Student: The target is the bacterial UPF0102 protein COY17_04185: MNSTETGRKAETAARVYLEMRGFKILEQNWRRPRCEIDIVASKDGILHFVEVKYRRHDDQGSGLDAITASKLKQMQRSAWFYVDEVKWRGEYVLSAVEIAGPDFVVMGFLENIF

The starting nanobody, numbered sequentially along its chain, is: QVQLVESGGGLVQAGGSLRLSCGASGTILGDKFVGWYRQASGKQRELVASIISDRNIFYADSVKGRFTISRDNAKNTVYLQMNSLKPEDTAVYYCKAWDVSSDRLGEYWGQGTQVTVSS

Folding the sequences together gives this model.
């Protein structure tokens, strides 16, 4: 399984998890110049711009606290472009899901990380 | 062309059991993540159970311990065994397959099968 296939499976596993939690999935792998969003989802009238992190070993606790300031800025820029493009006027937040191992287990989910 | 077809629905008394089947043509379900959704009258469709792998299965809290998702790759079929059924389990049940080979939203839905649980 190559790294591109693994990434797609991890994003899809995160999508399954979000749907289990009651989210409606609007986009997967949304891209524009200098912008990317792994998953766009909505719940209770709030958009979530979700970063999916994958690691091969599932014997550790969640590592979601390791999002860099640079990555956070990229996520914010991408969220702004999406909101402007689709003319969203409601609330939105940044979120993250960590997926681990060959069975793509969810290790953590952080909402509203900004 | 991909088609998912649910079967096994019907009328059952509370406390009873049903097994739903989702058969597929035009695709291999063993290569997909697969789930069961339900939609009660007047409500939004909700995910009830999903199977990503034999070691990664999710159940909604409302059905955990009563419902079991499984698959038989030789028959290209995914099952939902529903035990200890309650009137609140009454809904149309849908099979869904997530396409894991695409970098865009990819999914297939069945047409649904009615489950009615009488008190």
């Amino acid at each position: 399984m190559n790294s591109t296939e693994t990434g797609r499976k991890a994003e899809t596993a995160a999508r399954v998890y979000l749907e289990m939690r009651g989210f409606k999935i609007l986009e997967q792998n949304w891209r524009r110049p200098r912008c990317e969003i792994d998953i766009v989802a909505s719940k209770d009238g709030i958009l979530h711009f979700v970063e999916v992190k994958y690691r091969r070993h599932d014997d550790q606790g969640s590592g979601l606290d390791a999002i860099t300031a640079s990555k956070l800025k990229q996520m914010q820029r991408s969220a702004w472009f999406y909101v402007d493009e689709v003319k969203w006027r409601g609330e939105y937040v940044l979120s993250a899901v960590e997926i681990a191992g060959p069975d793509f287990v969810v290790m953590g989910f952080l909402e509203n990380i900004f | 062309q991909v088609q998912l077809v649910e079967s096994g629905g019907g009328l059952v008394q509370a406390g009873g059991s049903l097994r739903l089947s989702c058969g597929a043509s035009g695709t291999i379900l063993g290569d997909k993540f697969v789930g069961w959704y339900r939609q009660a009258s007047g409500k939004q469709r909700e995910l009830v159970a999903s199977i990503i792998s034999d070691r990664n299965i999710f159940y909604a809290d409302s059905v955990k311990g009563r419902f079991t998702i499984s698959r038989d790759n030789a028959k290209n079929t995914v099952y939902l065994q529903m035990n200890s059924l309650k009137p609140e389990d009454t809904a149309v049940y849908y099979c869904k397959a997530w396409d894991v080979s695409s970098d865009r939203l990819g999914e297939y839905w069945g047409q649904g099968t009615q489950v009615t649980v009488s008190s």

Tutor: All structures and binding effects here are predictions, not measurements, and may be mistaken.

Student: What happens with R55A, L105I and E107M in the binder?

Tutor: Predicted affinity decreases sharply. Originally, R55 in CDR2 rests against target D103, while in CDR3, L105 touches target R15 and E27, and E107 forms a salt bridge with R15. Removing charged partners may hurt, but the variant cannot be placed reliably, and the mutations' effects are inseparable.

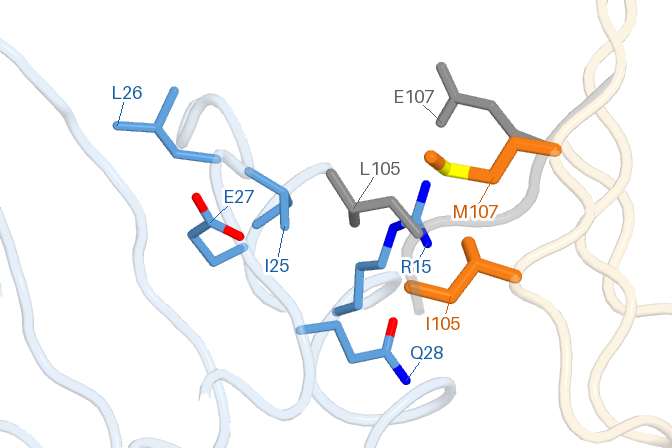
L105I and E107M, overlaid on the earlier pose near target R15 and E27, with old side chains gray, new ones orange and target residues blue. The close-ups each come from a single predicted structure, whose polar contacts are dashed; some don't hold up in repeat predictions, and the text doesn't count them.

Student: And S102R, D103G and L105F, all in CDR3?

Tutor: Again, predicted affinity decreases steeply. The binder's D103 and L105 lose their contacts with target N29, R15 and E27. G103 and R102 only graze target R8, and F105 finds no lasting partner. Glycine may loosen the loop, though no single cause is isolated.

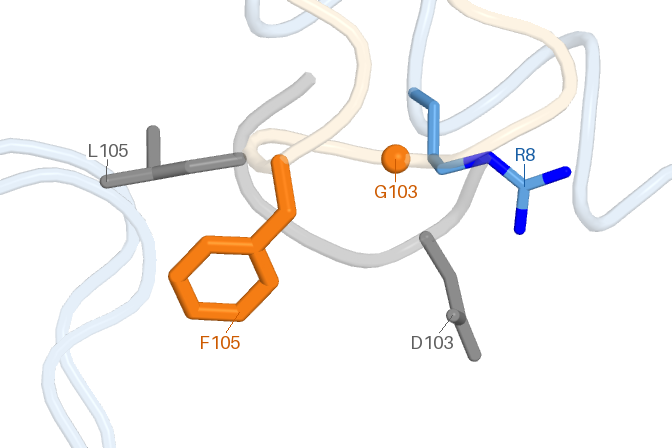
L105F and D103G near target R8, with the old binder overlaid on the new pose.

Student: What about S53G with S102T?

Tutor: There is a large decrease in predicted affinity, and the binding position becomes uncertain. S53 in CDR2 hydrogen-bonds to target D103, whereas S102 just brushes target R8. Glycine has no hydroxyl to offer that carboxylate, which makes it the likelier culprit.

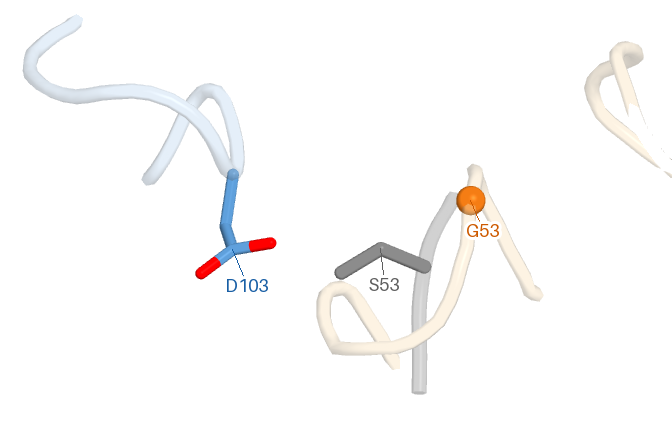
S53G beside target D103, overlaid on the earlier pose.

Student: How does L105I do alone?

Tutor: Predicted affinity is essentially unchanged, so the starting design remains the baseline. Isoleucine trades target R15 and E27 for Q28. The first variant's decrease therefore probably involves R55A, E107M or the combination.

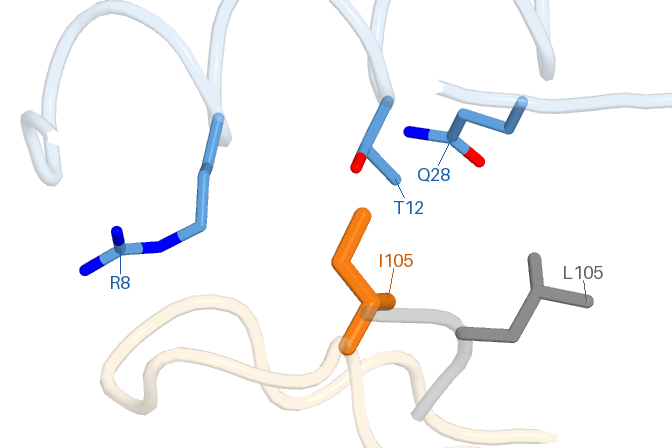
L105I near target R8, T12 and Q28, with the old binder overlaid on the new pose.

Student: What does S50E do?

Tutor: It decreases predicted affinity greatly. This CDR2 serine lightly touches target V16. No dependable pose emerges with glutamate, but a longer, charged side chain plausibly fits poorly beside that hydrophobic helix residue.

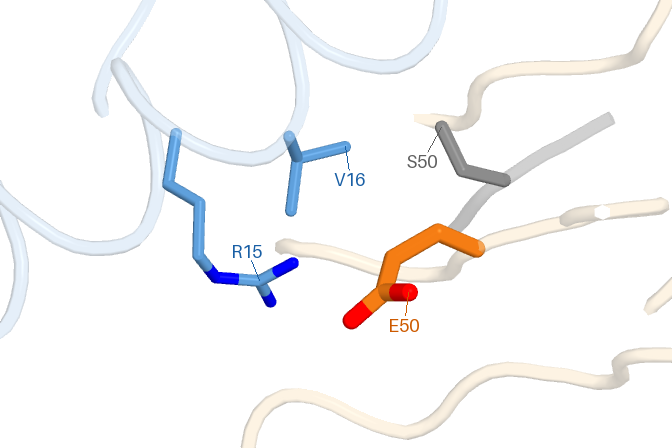
S50E near target R15 and V16.

Student: And V100L plus G106L in CDR3?

Tutor: Predicted affinity decreases. Like valine, L100 lies against target K9 and T12. L106 loses glycine's faint contact with target R15, while binder S102 gains a backbone hydrogen bond to target R8. The extra bulk reaches no new partner, and either mutation could be responsible.

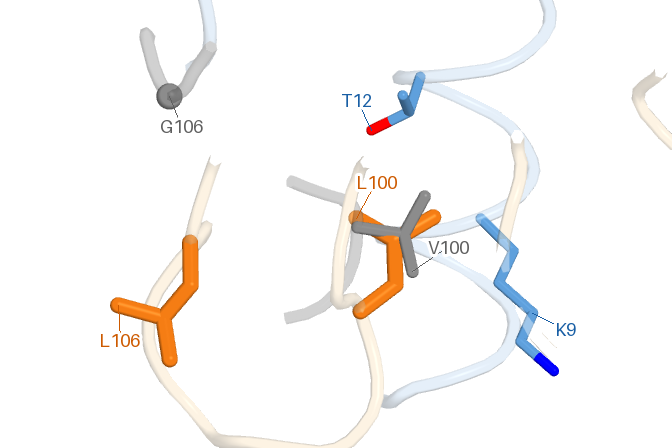
V100L and G106L, with target K9 and T12.

Student: What if the mutation is L105P?

Tutor: Predicted affinity increases, making this the baseline. Proline gives up leucine's contacts with target R15 and E27 and makes no persistent ones, so contacts don't explain the gain. Its ring restricts the backbone and may favor a useful CDR3 shape.

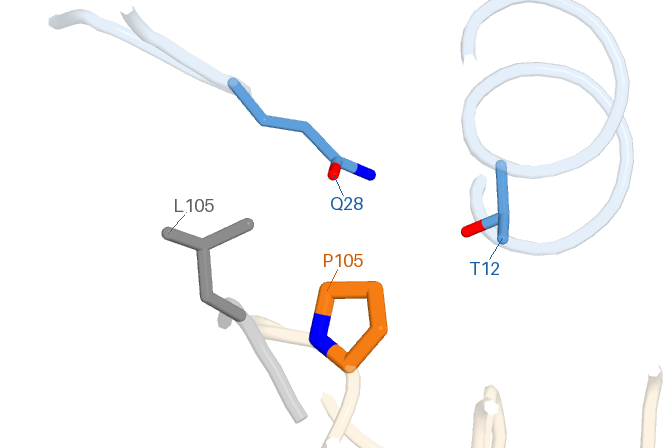
L105P near target T12 and Q28, with the old binder overlaid on the new pose.

Student: How about F58Y in CDR2?

Tutor: This increases predicted affinity and is carried forward. Both rings sit against target Y17 and M20. The added hydroxyl might suit a partly exposed position, but it makes no evident hydrogen bond.

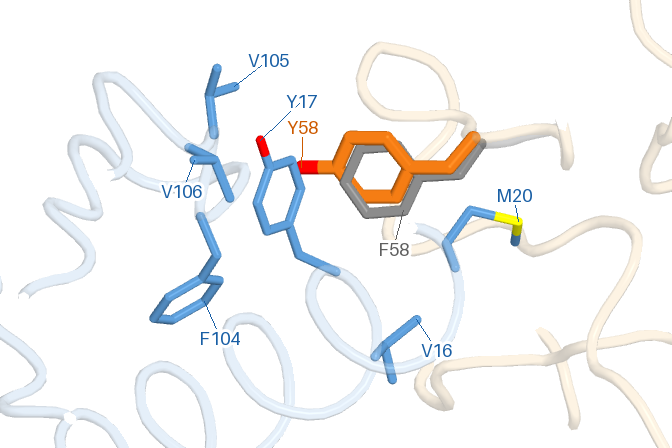
F58Y beside target V16, Y17 and M20.

Student: What comes of V100I?

Tutor: A decrease in predicted affinity. Isoleucine still meets target K9 and T12, but binder F33 loses touch with target K9, and binder R55 with target D103. A larger hydrophobic residue here may nudge the other loops out of place.

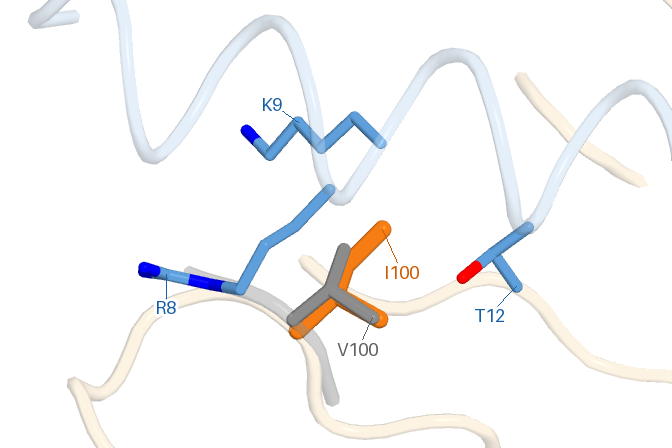
V100I beside target R8, K9 and T12.

Student: And S53T, R55N and Y58N together in CDR2?

Tutor: Together they increase predicted affinity and become the baseline. T53 keeps a hydroxyl and the hydrogen bond to target D103, and N55 still contacts that aspartate. N58 leaves target Y17 and only skims M20. So neither the positive charge at 55 nor the ring at 58 seems essential, though the source of the gain is unclear.

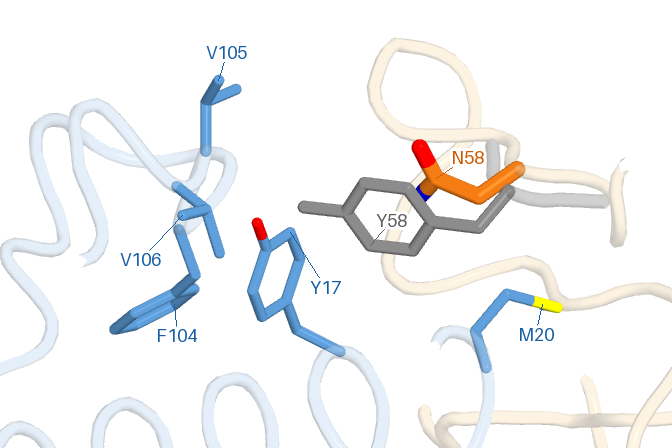
Y58N near target Y17 and M20.

Student: What about W98Y and E107W in CDR3?

Tutor: For this pair, predicted affinity decreases. Y98 retains tryptophan's contacts with target T12 and V16 and adds a hydrogen bond to target E19, against which framework Y37 now also rests. W107 forfeits the salt bridge to target R15 and finds no regular partner. That loss, or the smaller ring at 98, may outweigh the additions.

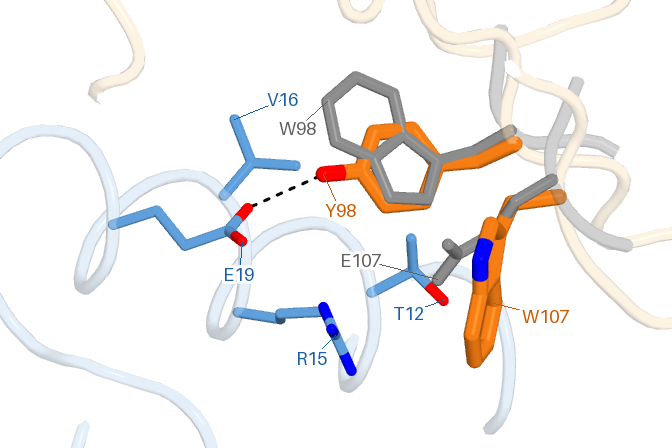
W98Y and E107W, with target T12, R15, V16 and E19.

Student: How do Y59F and V100D fare?

Tutor: Predicted affinity increases, and both join the baseline. Position 59 in CDR2 hardly reaches target M20 either way. Where valine simply touched target K9 and T12, D100 lies against R8 and K9, hydrogen-bonds to T12 and makes a backbone hydrogen bond with R8. A polar residue plausibly suits this polar, positively charged stretch of helix, although V100D is not isolated.

Elsewhere, binder F33, Y37 and P105 gain contact with target F104, E19 and R8, respectively. Target R15 loses both its salt bridge with binder E107 and its unfavorable closeness to binder K96.

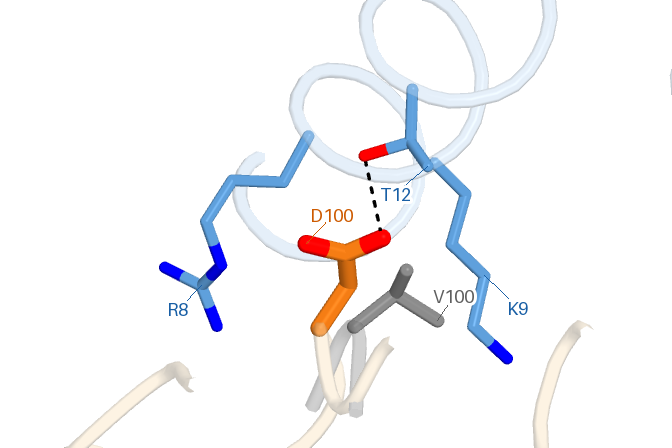
V100D beside target R8, K9 and T12.

Student: And N55I?

Tutor: Predicted affinity holds about level, and N55 stays. Isoleucine touches target D103 just as asparagine does, suggesting this position needn't be polar.

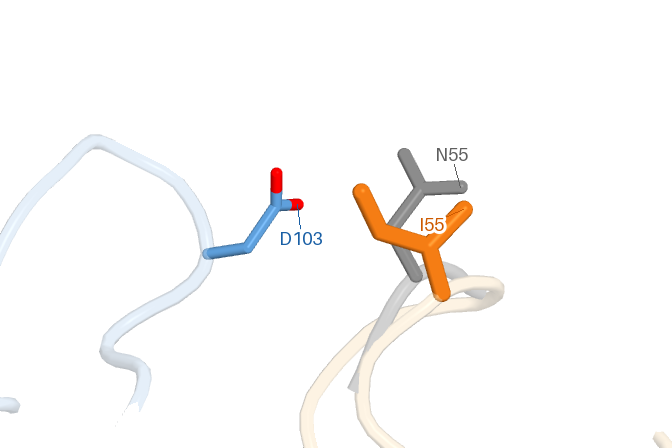
N55I beside target D103.

Student: What is the effect of D100N?

Tutor: There is little change in predicted affinity, so D100 is retained. Asparagine keeps the hydrogen bond to target T12 and the contacts with R8 and K9, but not the backbone bond. Binder S102 reaches target T4, and binder K96 and E107 return to target R15. Hydrogen bonding at 100 may matter more than negative charge.

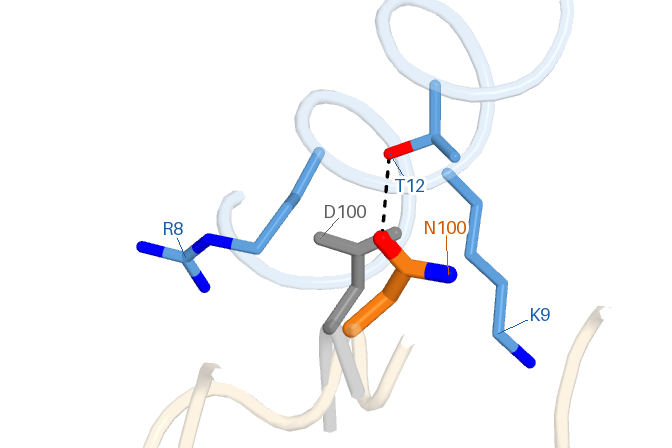
D100N beside target R8, K9 and T12.

Student: What about I52L and F59W in CDR2?

Tutor: They leave predicted affinity about the same and are not adopted. L52 adds target A13 to isoleucine's contact with V16, while the larger ring at 59 still scarcely meets target M20. Binder S102 gains target T4 and binder N56 loses target V105, so the small shifts may cancel.

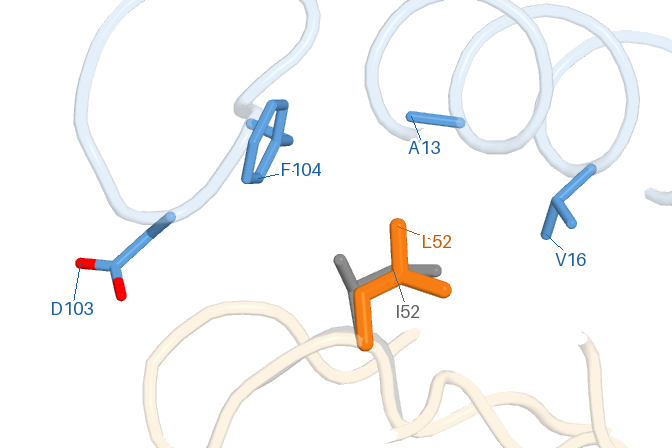
I52L near target A13, V16, D103 and F104.

Student: And T53R with W98N?

Tutor: Predicted affinity decreases dramatically, with no trustworthy pose. The mutations replace the hydroxyl bonded to target D103 and the ring covering target T12 and V16. Arginine could be too long despite its complementary charge, and asparagine too small and polar; either might suffice.

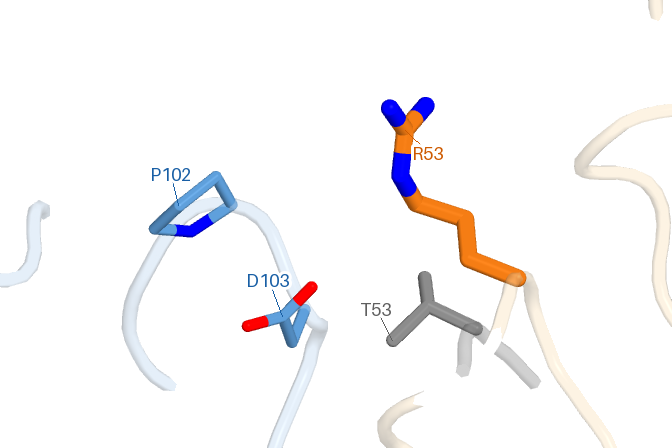
T53R near target P102 and D103, overlaid on the earlier pose.

Student: What does F33H in CDR1 do?

Tutor: It decreases predicted affinity. Histidine keeps target K9 and T12 but loses phenylalanine's contacts with target A13 and F104. Binder I52 shifts from target V16 to A13, and new hydrogen bonds join binder D31 to target K9, through the backbone, and binder N55 to target D103. These apparently cannot make up for a smaller, more polar ring between the target's helix and loop.

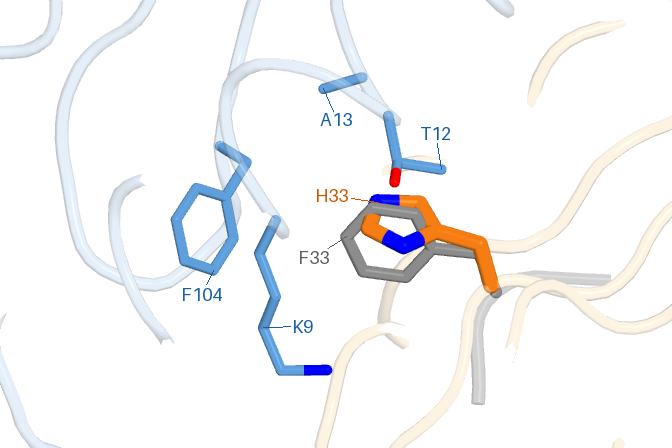
F33H among target K9, T12, A13 and F104.

Student: Which design comes out best, and what does this target want?

Tutor: The best carries S53T, R55N, Y58N, Y59F, V100D and L105P. Its predicted affinity is far above the starting design's, and its interface is modelled confidently: QVQLVESGGGLVQAGGSLRLSCGASGTILGDKFVGWYRQASGKQRELVASIITDNNINFADSVKGRFTISRDNAKNTVYLQMNSLKPEDTAVYYCKAWDDSSDRPGEYWGQGTQVTVSS

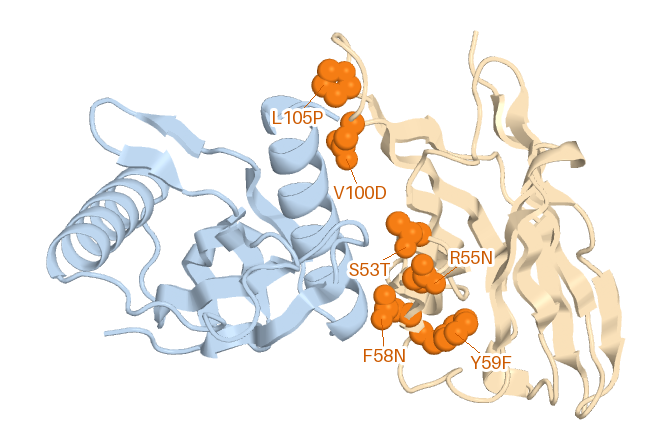
The final complex, with the target pale blue, the binder pale orange and side chains differing from the start as orange spheres.

Tutor: The predictions favor hydrophobic cover for the target's helix around T12, A13, V16 and M20, supplied by binder F33, L47, W98 and isoleucine or leucine at 52. Polar groups surround that patch. Binder Y37 hydrogen-bonds to target E19, and aspartate or asparagine at binder 100 engages target R8, K9 and T12. At the target's loop, a small hydroxyl residue at binder 53 bonds to D103, while binder N56 bonds to the backbone of D103 and F104. Proline is favored at binder 105, possibly for loop shape, and positions 55 and 59 appear tolerant.

The predictions argue against glutamate at binder 50, histidine at 33 and larger hydrophobic residues at 100. Losing the hydroxyl at 53 or the tryptophan at 98 also looks risky, although that evidence comes only from combined mutations.